# Nanobody variants against proteasome assembly chaperone 1

The target was proteasome assembly chaperone 1 from Braconidae.

Target sequence: MSGLFGEIVHPSSRAFWNEDDEEDDVGFDDAAKFTLEWSQDIPKKFNTLIVAETHLIVDFVKDYVLNTSENICNIKLSGSKNPSGIFKINDDLYVCTVSADVDLTVAGDFVESIHDVLMKTDNIIALTCNHISQLKTSVESLEPSFMRSLSTKKVSDIQKKFSPALKQPNIVSGVSAGVVAYSEAMNLSATLNVLYLDGFEFDSETIQPLINIFEKLIKIKLTKFTTKKTNFNKGNLYM

Starting nanobody, numbered sequentially: EVQLVESGGGVVQPGGSLRLSCVASRIIDDSNFMAWYRQTPGNQRDWLATILSGVFKMYADSVKGRFTVSRDNAKNTVYLQMNSLRPEDTALYYCRDIFRGYWGQGTLVTVSS

The predicted pose of the binder on its target:
Amino acid sequence: MSGLFGEIVHPSSRAFWNEDDEEDDVGFDDAAKFTLEWSQDIPKKFNTLIVAETHLIVDFVKDYVLNTSENICNIKLSGSKNPSGIFKINDDLYVCTVSADVDLTVAGDFVESIHDVLMKTDNIIALTCNHISQLKTSVESLEPSFMRSLSTKKVSDIQKKFSPALKQPNIVSGVSAGVVAYSEAMNLSATLNVLYLDGFEFDSETIQPLINIFEKLIKIKLTKFTTKKTNFNKGNLYM
Amino acid sequence: EVQLVESGGGVVQPGGSLRLSCVASRIIDDSNFMAWYRQTPGNQRDWLATILSGVFKMYADSVKGRFTVSRDNAKNTVYLQMNSLRPEDTALYYCRDIFRGYWGQGTLVTVSS
């Protein structure tokens, strides 16, 4: 057995539930972690694909973009109950929603599982959010939320300039980061858009940069958004 | 400008293993998206693997299960562990900082009897 199986050694790391082959006893009948279940023939092209990640972004697209749109693919993670999905919004626009069950340890496998979809897409738009404290910047901002972007070389100048660039040393992670990394590696057009905000819920002001992506960049009309404001510190009713 | 220097290539028999290293001339951390490619004569470079953080890794189908990418940010180094090598893995291997667009010079791997 080659060194890799665990020579490694790693031992090391403990949070490591590394997925290395050695620890998995399913052997050669090893099923892929993700299974794509298409409910129709796989589209030959996906024109624009939005990849929505993080619960705030996913909830937004479910409430205001998907509506009654057709789910054309379930993306199931082995051992998990909440699949990710691909939805057809119209002939030119598809949305992939990433389930909260897809954590960082399987995010790469998720991107691998949809790589054929990415290769068939003319314009990929990944959307995610982070807490504002995660942004390292020398420029002061007074806005309650704001968008930063990271685009592949193939993206048009107009799209690249729609949001300010996310500059080093800022860290992004997860499926949305993997999508843009894979897309640059494969010479695809993709932009990662990260909404930074201070809070756990949207309100009418903090949601605006996300609305602008859909209405002004992608050019679709959204159902009106009514935000429940609850920035509260006291034990809210939460939801 | 960042320089990336690959090393660890060499001649190995089929079924053997090699570990490639890519050392960066400047600090790299999890904000640097690093990837490995390979190139055979007359062909374009083929993507093999990408690493964003120690836990986010992606592989091309042709190497999944045989190759492992990793990084050690304290050493500004990215690794490619290659196991169960086959003659068709013979190529010049490159590392890349994807969004900064820097490439290394390559290290040659030859798999032959």

All structures and binding outcomes described here, however plausible, were computed rather than measured.

## 1. S31W+N32L

In the nanobody's CDR1, S31 hydrogen-bonded to target Q168 and lay against P169, while N32 grazed Q168. The mutant was a poorer predicted binder than the starting design, which remained the incumbent. In a shifted pose, W31 only brushed target V172 and L32 had no stable partner. Losing the hydrogen bonds to this target loop probably contributed.

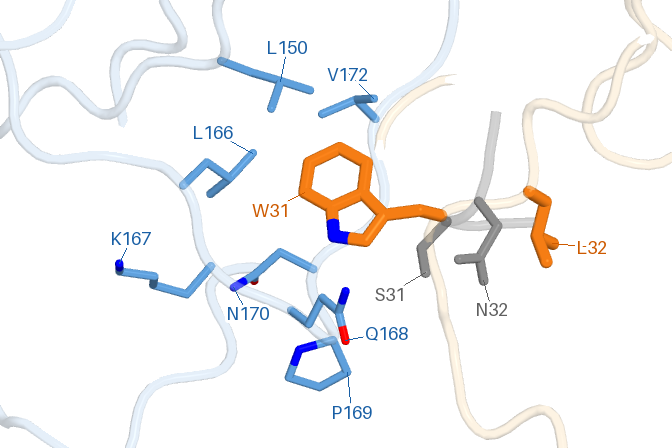
S31W+N32L near target Q168, P169 and V172, with old side chains in gray, new ones in orange and target residues in blue. These views use one predicted model apiece and draw its polar contacts as dashes; a bond that most other predictions lack is treated as absent in the text.

## 2. L52F+F56M

In CDR2, L52 touched target A177, and F56 covered A107, G108, G174 and G178. This pair gave a better predicted binder and became the incumbent. F52 added target G178, M56 settled against L104, S173 and G174, and binder S53 gained a hydrogen bond to the backbone of target V172. Flexible methionine may suit this glycine-rich surface, although the two edits could not be credited separately.

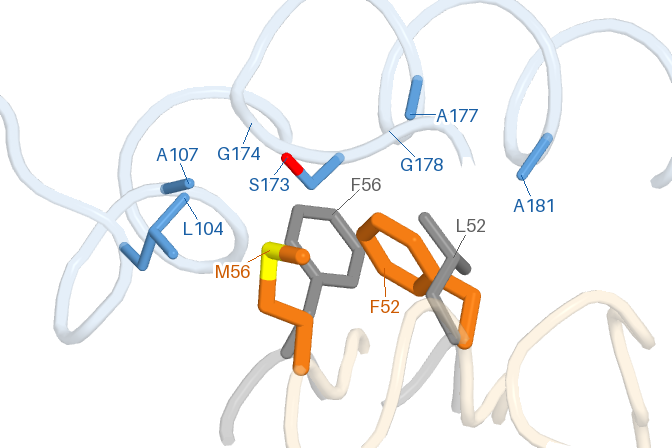
L52F+F56M beside target L104, S173, G174, A177 and G178.

## 3. K57E+I98G

K57 in CDR2 lightly touched target G108 and E112, and I98 in CDR3 rested on E184. The result was a far poorer predicted binder and was discarded. No reliable pose emerged. A glutamate near target E112 could be repelled, and glycine would remove packing and loosen CDR3, but either explanation was conjecture.

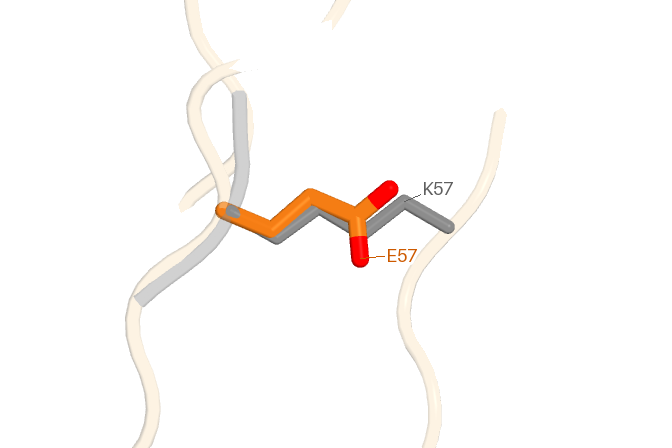
K57E laid onto the earlier design's pose, with no target residue close enough to be drawn.

## 4. S53N+M56F

Binder S53 hydrogen-bonded to the backbone of target V172 and touched S173, while M56 met L104, S173 and G174. Changing both produced a far poorer predicted binder, so the incumbent stood. N53 lacked the hydrogen bond, F56 moved onto target A107, G108, V111 and G178, and binder M58 lost G178 and A181. The ring may have displaced its neighbour on the target helices.

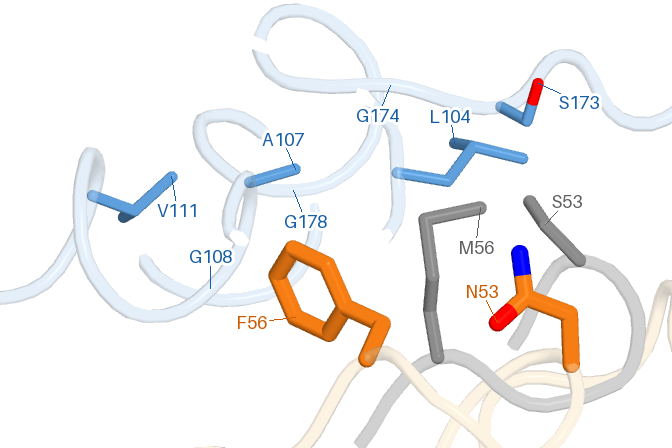
S53N+M56F among target L104, A107, G108, V111, S173 and G178.

## 5. S31N+R100F

Both S31 and the CDR3 residue R100 hydrogen-bonded to target Q168, and S31 also touched P169. The mutant, a poorer predicted binder, was set aside. N31 bonded instead to the backbone of target P169 and touched I171, while F100 stayed against Q168 without a hydrogen bond. Depriving that glutamine of two polar partners was a plausible cost.

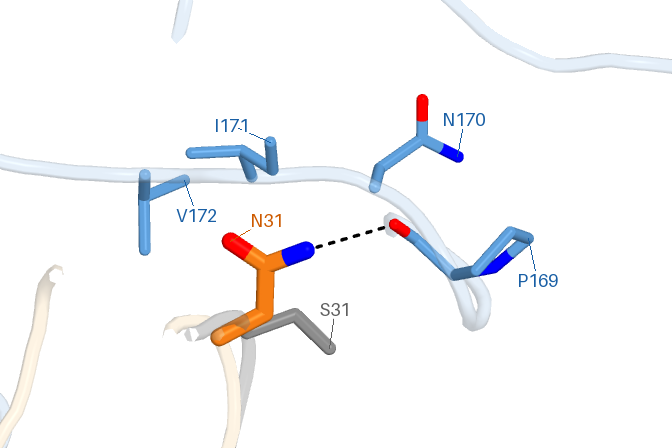
S31N near target P169 and I171, with the old binder laid onto the new pose.

## 6. D29I+M56L

D29 in CDR1 skimmed target P169, and M56 lay against L104, S173 and G174. The incumbent was retained over this far poorer predicted binder. I29 found no lasting contact, L56 touched only target G108, and binder S31 lost Q168 and P169. Branched leucine perhaps could not follow the surface as methionine did, though D29I may have shared the blame.

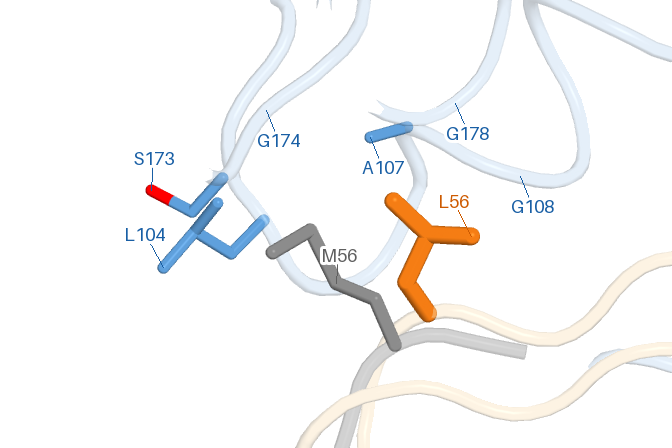
M56L near target L104, G108, S173 and G174.

## 7. F52L+M58F

Binder F52 contacted target A177 and G178, while M58 spanned G108, V111, G178, A181 and Y182. Together the edits made a better predicted binder and were carried forward. The restored L52 met target A177 and A181, and F58 covered G108, V111, E112, G178 and Y182. As the pose shifted, binder S53 lost its contacts and M56 traded target L104 for G108. An aromatic ring bridging two helices, with a smaller neighbour at 52, may have fitted more closely.

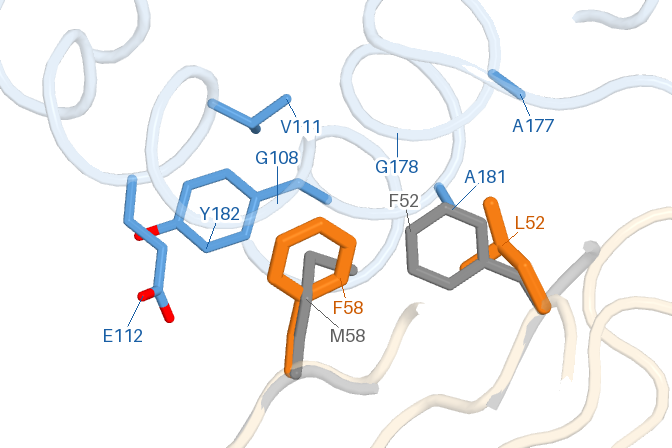
F52L+M58F against target G108, V111, E112, A177, A181 and Y182, with the old binder laid onto the new pose.

## 8. F99Y

F99 in CDR3 sat among target L150, S151, T152, V180 and A181. Adding a single hydroxyl yielded a far poorer predicted binder, and phenylalanine was kept. Y99 touched only target L150 and Q168, and binder K64 lost its salt bridge to target E112. The largely nonpolar site probably offered neither room nor a partner for the hydroxyl.

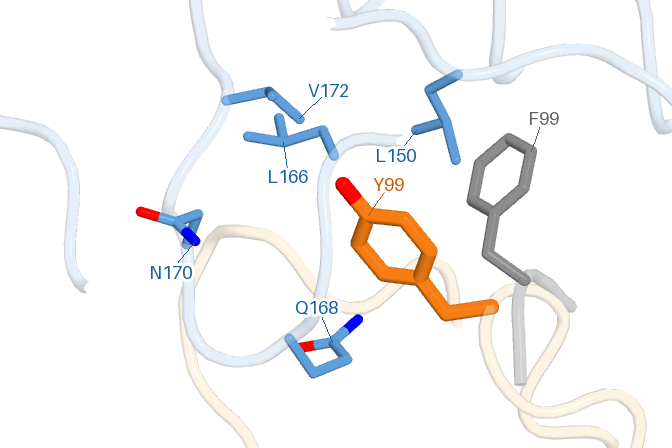
F99Y near target L150 and Q168, with the old binder laid onto the new pose.

## 9. S53N

In the incumbent, S53 no longer had a consistent target contact. With asparagine there, the nanobody was a better predicted binder and became the new incumbent. N53 just reached target S173, and binder M56 gained G178, small changes that did not clearly explain the gain. The result suggested that M56F had caused the loss in mutant 4, although serine's contacts and the neighbouring residues differed there.

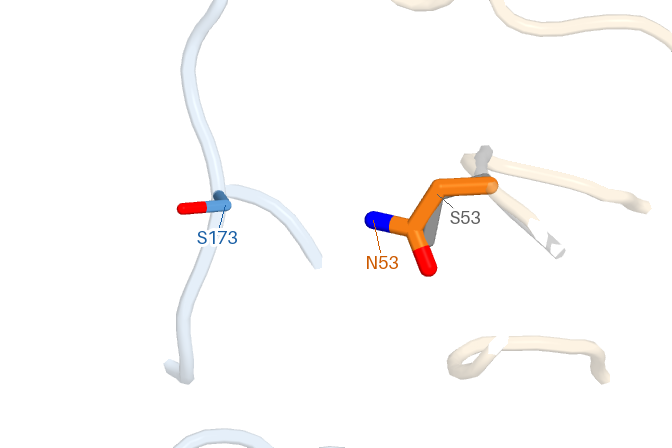
S53N beside target S173.

## 10. M56F

Binder M56 now lay across target A107, G108, G174 and G178. Phenylalanine alone made a far poorer predicted binder and was rejected. The mutant had no dependable pose, even though F56 had touched those same residues in the starting design. A rigid ring was presumably harder to accommodate than methionine, perhaps especially beside binder F58.

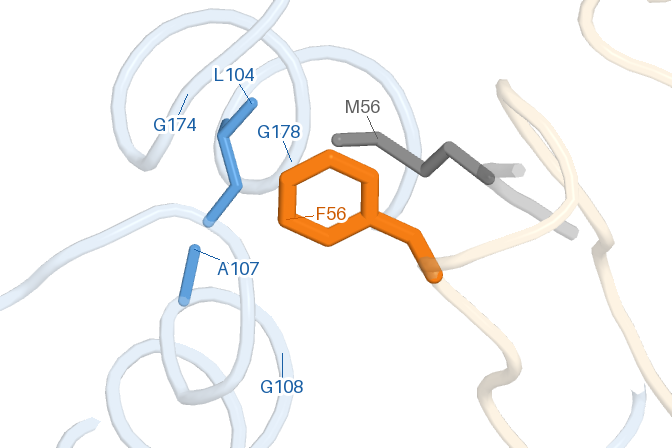
M56F near target A107, G108, G174 and G178.

## 11. D30Y+N53Q

Binder D30 leaned on target I171, and N53 brushed S173. This combination proved a far poorer predicted binder, leaving the incumbent unchanged. Y30 merely grazed target Q168, while Q53 took up contact with I171. Binder N32 gained contacts, but I27 lost its backbone hydrogen bond to target Q168, and S31 left P169 and I171. The larger side chains seemed to have shifted CDR1 along the target loop.

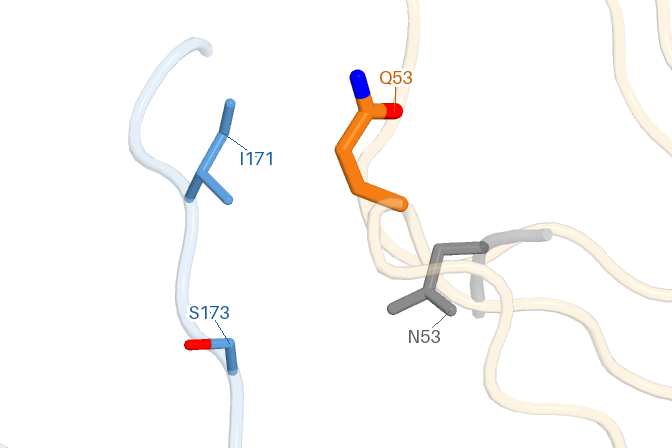
N53Q beside target I171 and S173.

## 12. I28V+R96E

I28 in CDR1 made slight contact with target Q168, and R96 in CDR3 formed a salt bridge with E184. A poorer predicted binder resulted, and neither edit was kept. V28 had no regular partner, while E96 paired with target K153. Binder I98 and F99 both lost target A181, suggesting that the replacement salt bridge drew CDR3 away from the helix.

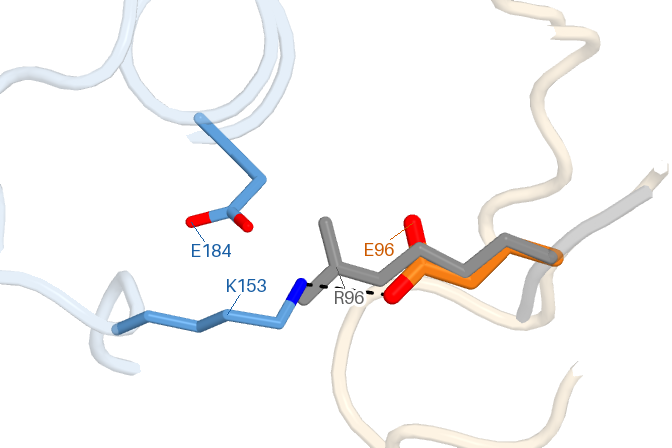
R96E with target K153 and E184.

## 13. S31D+L52A

Binder S31 rested against target P169 and I171, and L52 against A177 and A181. The mutant was a far poorer predicted binder and was dropped. D31 kept its contacts and added a hydrogen bond to the backbone of target N170, but A52 scarcely reached A181, and binder I27 lost its bond to target Q168. The new polar contact apparently could not offset these losses.

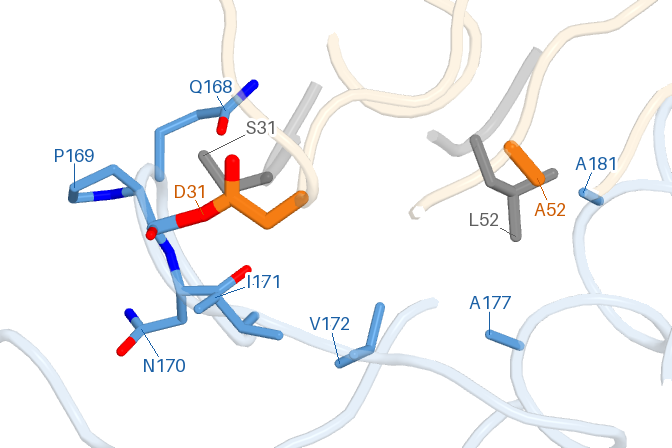
S31D+L52A near target P169, N170, I171, A177 and A181.

## 14. S31A+L52F

The same binder residues were edited, S31 at target P169 and I171, and L52 at A177 and A181. Against the incumbent, this was a far poorer predicted binder and was not adopted. A31 kept only target I171, F52 moved to S173, and binder I27 and N32 both lost hydrogen bonds to target Q168. Since F52 had been accommodated in mutant 2, its fit may have depended on neighbours such as binder residue 58, or S31A may have been responsible.

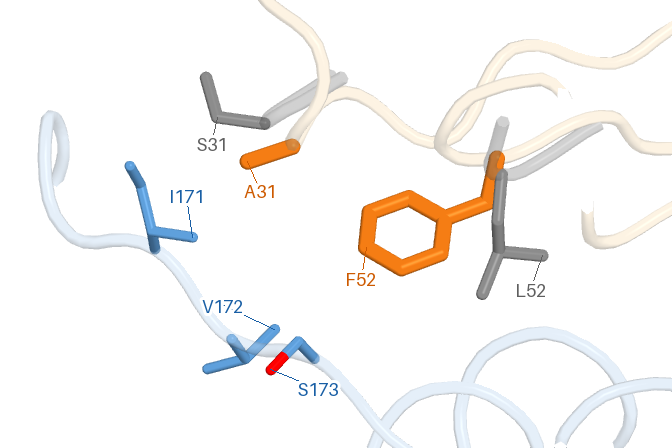
S31A+L52F near target I171, V172 and S173, with the old binder laid onto the new pose.

## What the predictions favored

The best design was mutant 9, which differed from the start by S53N+F56M+M58F. It was a far better predicted binder than the starting nanobody, with a confidently modelled interface.

Final sequence: EVQLVESGGGVVQPGGSLRLSCVASRIIDDSNFMAWYRQTPGNQRDWLATILNGVMKFYADSVKGRFTVSRDNAKNTVYLQMNSLRPEDTALYYCRDIFRGYWGQGTLVTVSS

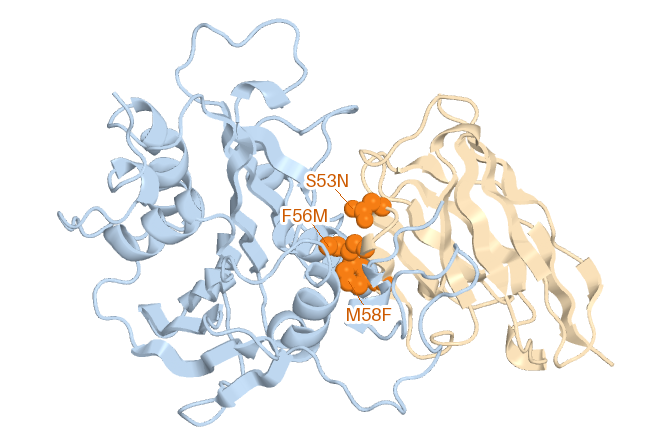
The final complex, with the target in pale blue, the binder in pale orange and side chains that differ from the start as orange spheres.

The predictions favored nonpolar side chains fitted to the target's alanine- and glycine-rich helices. Single edits supported flexible M56 over target A107, G108, G174 and G178, and F99 against L150, V180 and A181. Paired edits supported aromatic F58 at target V111 and Y182, with medium-sized L52 at A177 and A181. Binder F33 and W47 added packing but were never varied.

Polar contacts surrounded this core. Binder I27 and N32 hydrogen-bonded to target Q168, small S31 fitted against P169 and I171, and N53 was preferred to serine near S173. Positively charged K64 and R96 paired with target E112 and E184.

The clearest things to avoid were tyrosine at binder position 99 and phenylalanine at 56. Replacing S31, reversing the charge at 57 or 96, enlarging 30 and 53, and truncating 52 or 98 also accompanied poorer predicted binding, though only in paired edits.